# Side-chain swaps in a nanobody against bacterial archease

The target was the bacterial protein archease.

Target sequence: MMKKKYEFINHTADVGIKVWGESLESLFENAAYSMFDILTELDKVKVKESLGVEIEGERTDELLADWLRNLLYKFNGEGYLLREFNIEKISKKGLKAKVGGEKLDLSRHTLRTEIKAVTYHGLEVKKTGQGYEAQIIFDI

Starting nanobody, numbered sequentially along the chain: QLQLVESGGGLVQAGGSLRLSCTASGSTYFMGWFRQGPGKEREFVAYILGGSGRTYYADSVKGRFTISRDNAKNTLYLQMNSLKSEDTAVYYCAAQPGALSPDYVWGKGTRVTVSS

In silico complex, binder last:
């Protein structure tokens, strides 16, 4: 039962997921993993490069969206497929992280969809008895 | 059930051209061409994204091959110019039935033989 990071939820035209984590850090890490697992067959992605990420923000819900948007741009704009996510620090002022992956190589990677945007629709980070959860809707 | 039918393969001399077609029986999202040469593994040739229409090419064919699609005809094309003996292979069309579909559908292939 350990290792479930996300599941799809009912939606109409978009892709929605619910994500869990034992901490805020693991919630953010699992959300990023989930987004890239939707984009591609993530077990085929190797970690050849490491990139630093710093994001400022005060609200946790908005910080989660900005985190995913930053990483989405690394794929859409720069061609990085990412599979390792390490939140080094997360606070009410922002986050620092390192992420790892490689440039897209269509001889080895299979793309499943394009994600146009991470939306705020229904976005909510909830504290639970077991940690944290969030609902995320992607515009595809 | 999505079905893909390739056509346009044949025998051509080096330096020549061929145009491959792949007709889909239904809706497709991402589409691409792959090939398998004698004794080799299947390799990526060209790809076109469903939403944006962005194209990608293998380094070995860049500048010589052009992928395109005609959505009104549900047809994918591969224009192959300046053909080389190394391009000899069975060429396969692959397509995703819809966004997030876990498996691509593959055609049966069309043979291209480039003679010197």

All structures and binding changes described here were predicted by computation, not measured.

## S to N at position 52

The S to N variant at position 52 was predicted to bind far less strongly than the starting design, the first baseline. Binder S52 had hydrogen-bonded to target E114 through both backbone and side chain, whereas the variant had no reliable placement. The longer asparagine probably did not fit that close pairing.

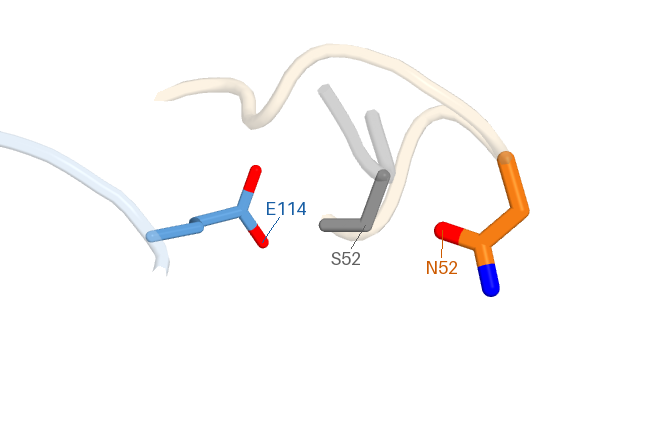
S to N at position 52, overlaid on the baseline pose, with the old side chain gray, the new one orange and target E114 blue. These views use one predicted model apiece and draw its polar contacts as dashes; the text counts only contacts that most of the models share.

## L to H at position 49

With L to H at position 49, modelled binding worsened. Binder L49 had rested against target E114, and the histidine variant could not be positioned with confidence. A polar ring may have suited this space less well than leucine, which was retained.

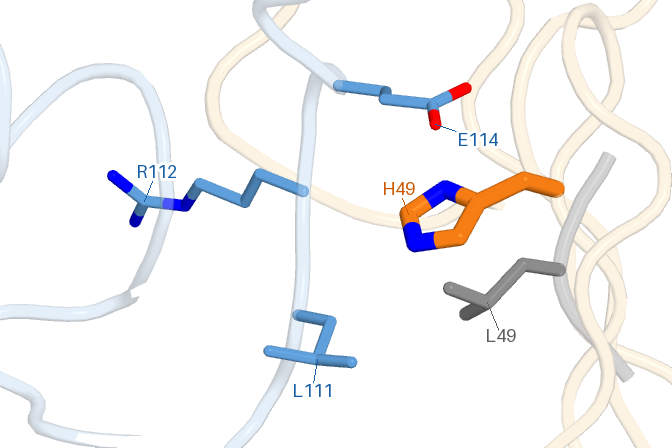
L to H at position 49, with target L111, R112 and E114.

## Y to N at position 29 and D to G at position 103

Pairing Y to N at position 29 with D to G at position 103 seemed to hurt predicted binding severely. Binder Y29 had leaned on target T113, while binder D103 had no stable partner. The new complex was too uncertain to apportion the loss, and neither swap was kept.

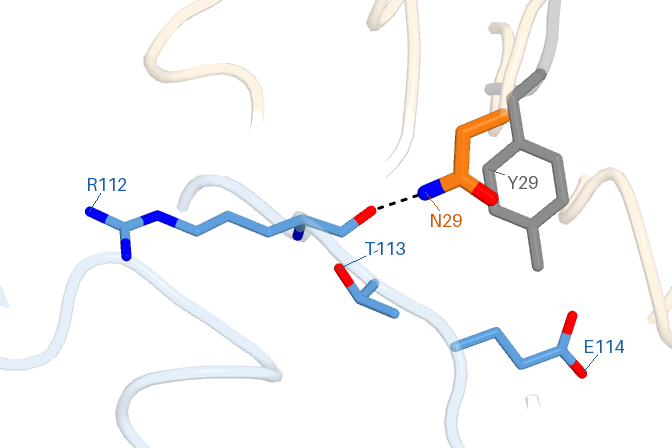
Y to N at position 29, with target R112, T113 and E114.

## Y to F at position 104

Swapping Y to F at position 104 left a much weaker predicted binder, with no dependable pose. Binder Y104 had packed against target T110 and hydrogen-bonded to the backbone of target L111. Keeping a large ring while removing its polar tip may have been unfavorable there.

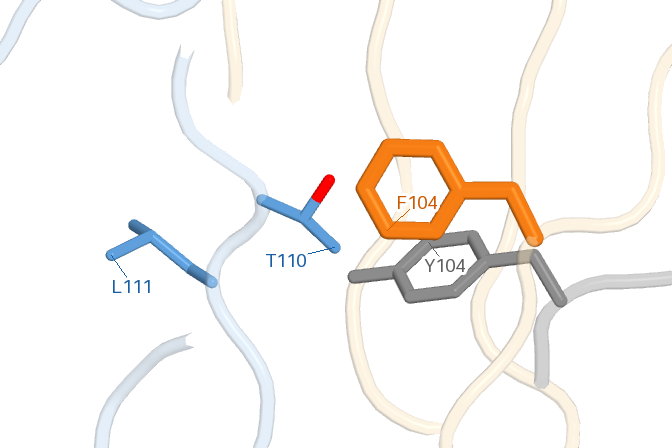
Y to F at position 104, with target T110 and L111.

## P to S at position 102

The P to S variant at position 102 was predicted to bind more strongly than the baseline and replaced it. Proline had made no lasting contact, but serine touched and hydrogen-bonded to target E41. The backbones of binder F44 and L100 gained hydrogen bonds to target S107 and R112, respectively, although binder F30 and Q96 stopped packing against that arginine. Both the new hydroxyl and a freer loop may have helped.

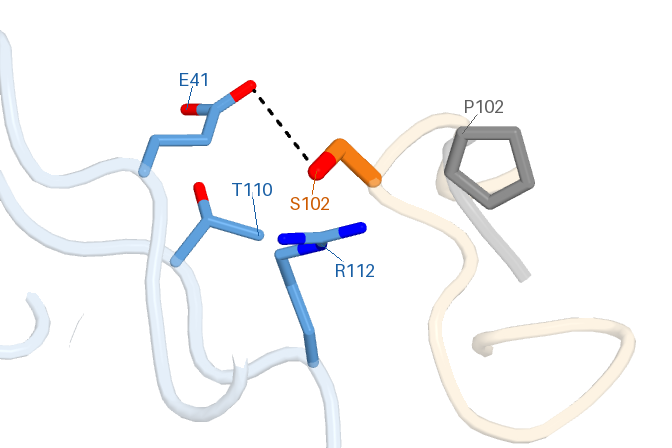
P to S at position 102, with target E41, T110 and R112.

## F to Y at position 30

With F to Y at position 30, computed binding worsened sharply. Binder F30 had lain against target L111, T113 and E114, and the variant lacked a trustworthy pose. There may have been no room to extend the ring by a hydroxyl.

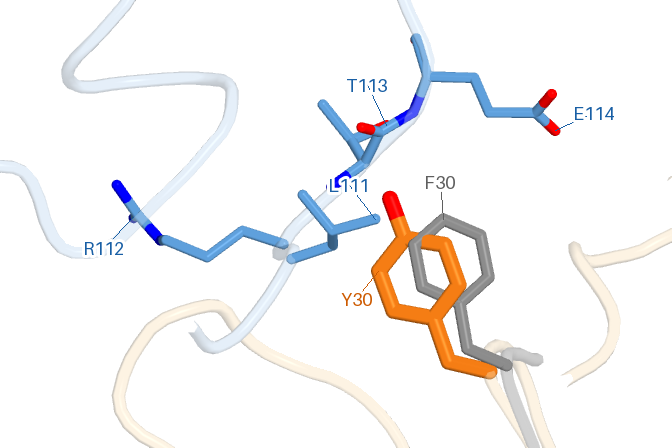
F to Y at position 30, overlaid on the baseline pose, with target L111, R112, T113 and E114.

## Y to N at position 29

On its own, Y to N at position 29 appeared to damage predicted binding greatly, leaving the nanobody's placement uncertain. Binder Y29 had only grazed target T113 and E114 in this baseline, so its contacts did not explain so large a loss.

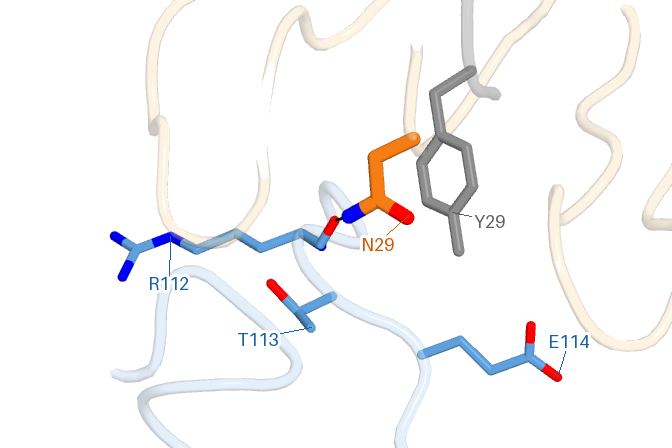
Y to N at position 29, with target R112, T113 and E114.

## Y to S at position 104

Swapping Y to S at position 104 gave a weaker predicted binder. Serine kept neither of tyrosine's contacts with target T110 and L111. Binder L100 also lost a hydrogen bond to target R112, and binder S102 its packing against target E41. New contacts from binder Y29 to target T113 and E114 apparently did not compensate.

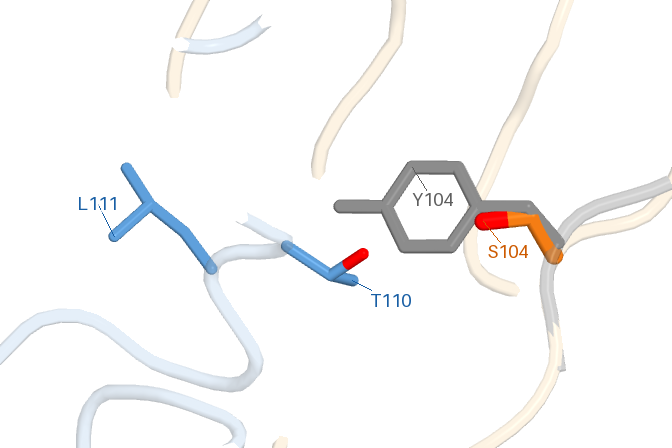
Y to S at position 104, with target T110 and L111.

## R to S at position 54

The R to S variant at position 54 was expected to bind far less strongly than the baseline. Binder R54 had donated a hydrogen bond to the backbone of target N76. Serine was probably too short to reach it, though no reliable structure emerged to confirm this.

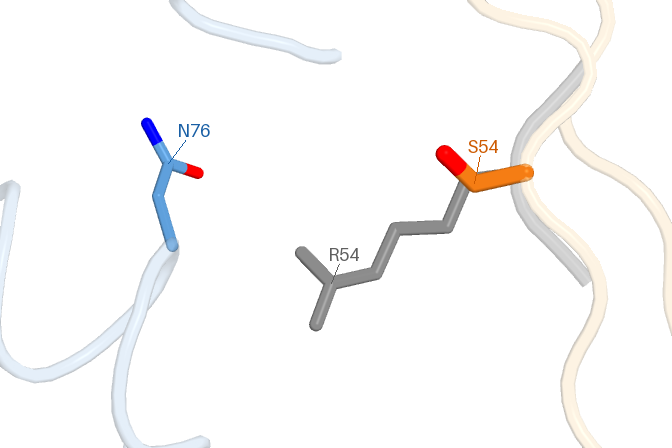
R to S at position 54, overlaid on the baseline pose, with target N76.

## S to Y at positions 52 and 102

With S to Y at both positions 52 and 102, modelled binding fell steeply and the pose became uncertain. These binder serines had hydrogen-bonded to target E114 and E41, respectively. A bulky ring could have disrupted either pairing, but the two effects were not separated.

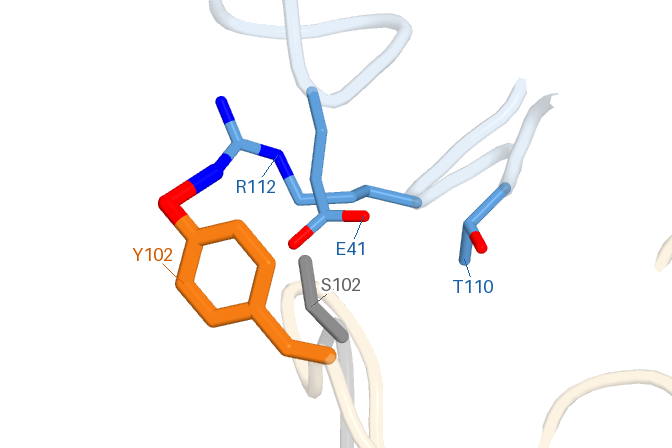
S to Y at position 102, with target E41, T110 and R112.

## Y to N at position 104

The swap of Y to N at position 104 seemed not to matter for predicted binding, and the baseline kept tyrosine. Contacts with target T110 and L111 disappeared, as did hydrogen bonds from binder F44 to target S107 and from binder Q96 and L100 to target R112. Binder Y29 meanwhile engaged target T113 and E114. Serine had caused a similar shift, so the contacts did not explain why asparagine fared better.

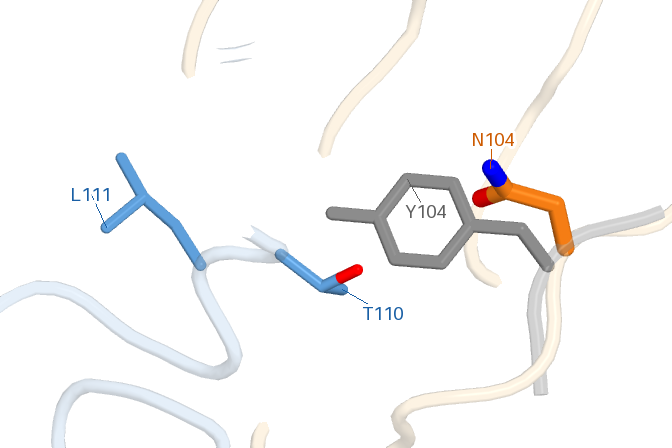
Y to N at position 104, with target T110 and L111.

## Y to L at position 47 and S to L at position 101

Swapping Y to L at position 47 and S to L at position 101 produced a stronger predicted binder, which became the baseline. Binder L47 kept tyrosine's contact with target L106 and added target L111. Binder L101 packed against target F8, whereas serine had merely brushed target L111 and R112. Broader hydrophobic contact plausibly helped, though neither swap could be credited alone.

Elsewhere, binder Y29, F30 and Y56 gained contacts with target E114, R112 and L111, respectively. Binder F44 let go of target S107, and binder L100 lost its backbone pairing with target R112.

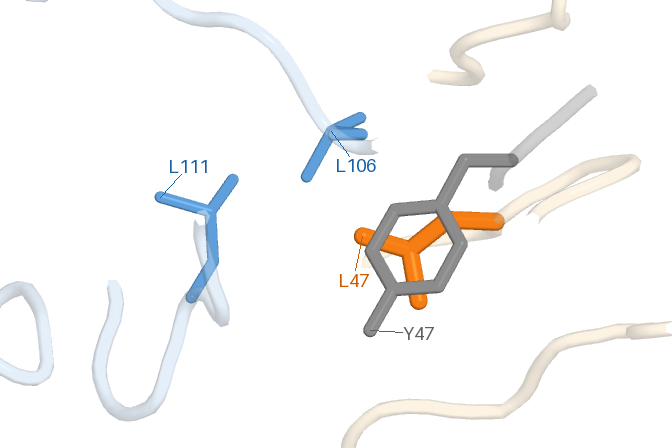
Y to L at position 47, with target L106 and L111.

## L to Y at position 47 and Q to V at position 96

The variant combining L to Y at position 47 with Q to V at position 96 was predicted to bind far less strongly than the baseline and had no settled pose. Binder L47 had contacted target L106 and L111, and valine's side chain could not replace the hydrogen bond from binder Q96 to the backbone of target R112. Either change might have been responsible.

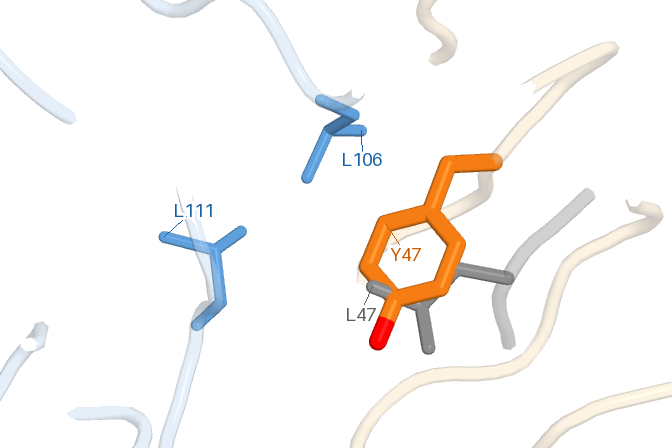
L to Y at position 47, with target L106 and L111.

## L to H at position 49 on a later baseline

When L to H at position 49 was tried on this baseline, computed binding worsened greatly. Histidine preserved the packing against target E114 and added a hydrogen bond to it, but binder Y29 and S52 each lost one to that same residue. The new bond apparently came at its neighbors' expense.

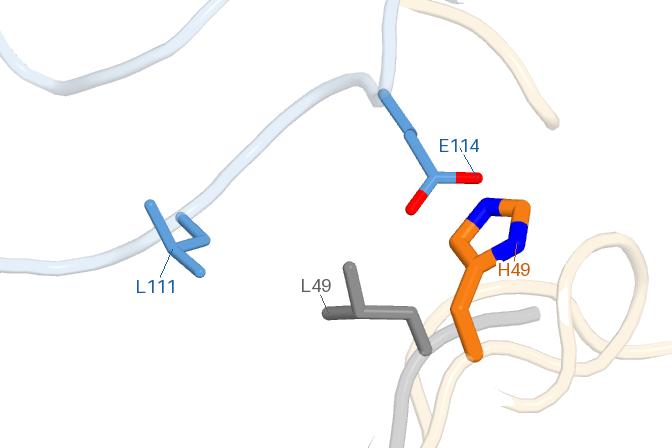
L to H at position 49, with target L111 and E114.

## L to R at position 49

The swap of L to R at position 49 seemed to hurt predicted binding badly. Arginine still touched target E114, reached target L111 and hydrogen-bonded to the backbone of target R112, while binder L100 gained contact with target T113. However, binder Y29 lost its bond to target E114, and binder F30 its packing against target T113 and E114. Like histidine, a larger polar residue probably unsettled its surroundings.

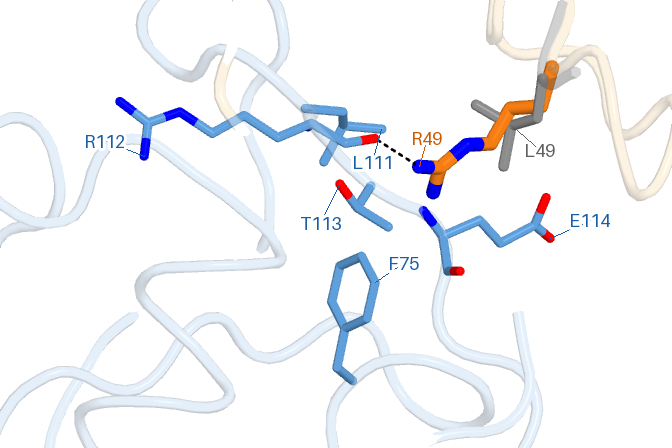
L to R at position 49, with target F75, L111, R112, T113 and E114.

## L to Y at position 47 and A to L at position 99

Swapping L to Y at position 47 and A to L at position 99 left a far weaker predicted binder that could not be placed reliably. The backbone of binder A99 had hydrogen-bonded to target T113. Added bulk may have disturbed that bond or the packing of position 47 against target L106 and L111, but neither swap was tested alone.

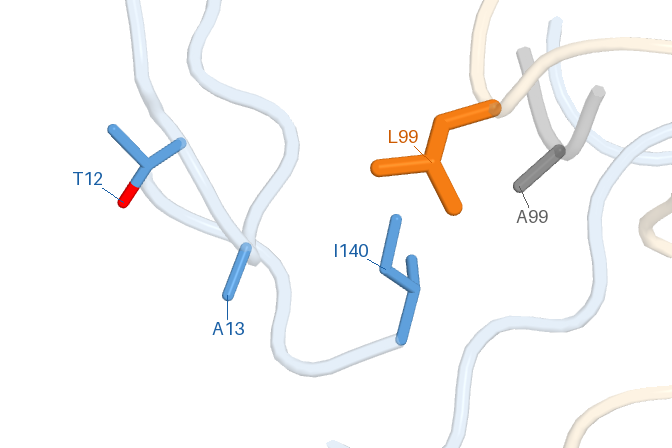
A to L at position 99, with target T12, A13 and I140.

## F to N at position 30

The F to N variant at position 30 was predicted to bind more strongly than the baseline and was kept. The ring's packing along target L111 through E114 gave way to a hydrogen bond to the backbone of target R112, and binder Q96 regained packing against that residue. A small amide apparently suited this stretch of backbone better than an aromatic ring.

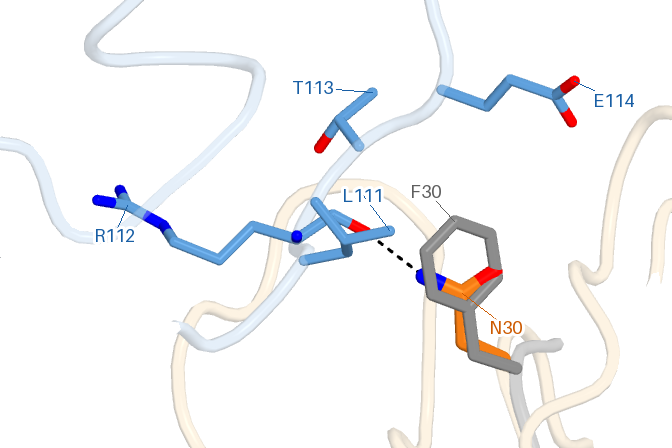
F to N at position 30, with target L111, R112, T113 and E114.

## The resulting design and the target's preferences

The best design carried F to N at position 30, Y to L at position 47, S to L at position 101 and P to S at position 102. Its interface was modelled with confidence, and its predicted binding was far better than the starting design's.

Final sequence: QLQLVESGGGLVQAGGSLRLSCTASGSTYNMGWFRQGPGKEREFVALILGGSGRTYYADSVKGRFTISRDNAKNTLYLQMNSLKSEDTAVYYCAAQPGALLSDYVWGKGTRVTVSS

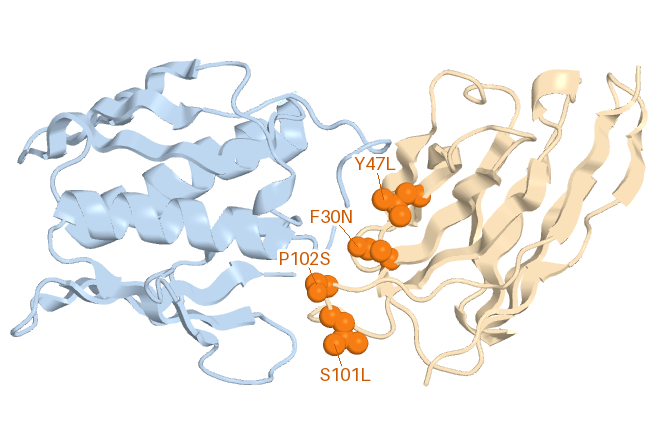
The final complex, with the target pale blue, the binder pale orange and the side chains that differ from the start as orange spheres.

The predictions favored hydrogen bonds along the target loop from L111 to E114. Binder Y29, N30, Q96 and Y104 bonded to its backbone, binder S52 held target E114, and the backbone of binder A99 met target T113. Beyond this loop, the long binder R54 reached the backbone of target N76.

They also favored nonpolar packing, with binder F44, L47 and Y56 covering the patch formed by target L104, L106 and L111, and binder L100 against target F8 and V15. Leucines at binder positions 47 and 101 were favored as a pair, and serine over proline at 102, although neither 101 nor 102 kept a steady contact in the final model.

On the binder, the predictions preferred a small amide at 30, leucine at 49 and serine at 52. They disfavored tyrosine at 30, histidine or arginine at 49, asparagine at 29 or 52, and serine at 54. Position 104 tolerated asparagine, but not phenylalanine or serine. As position 49 suggested, an added hydrogen bond was best avoided when it cost neighboring residues their hold on target E114.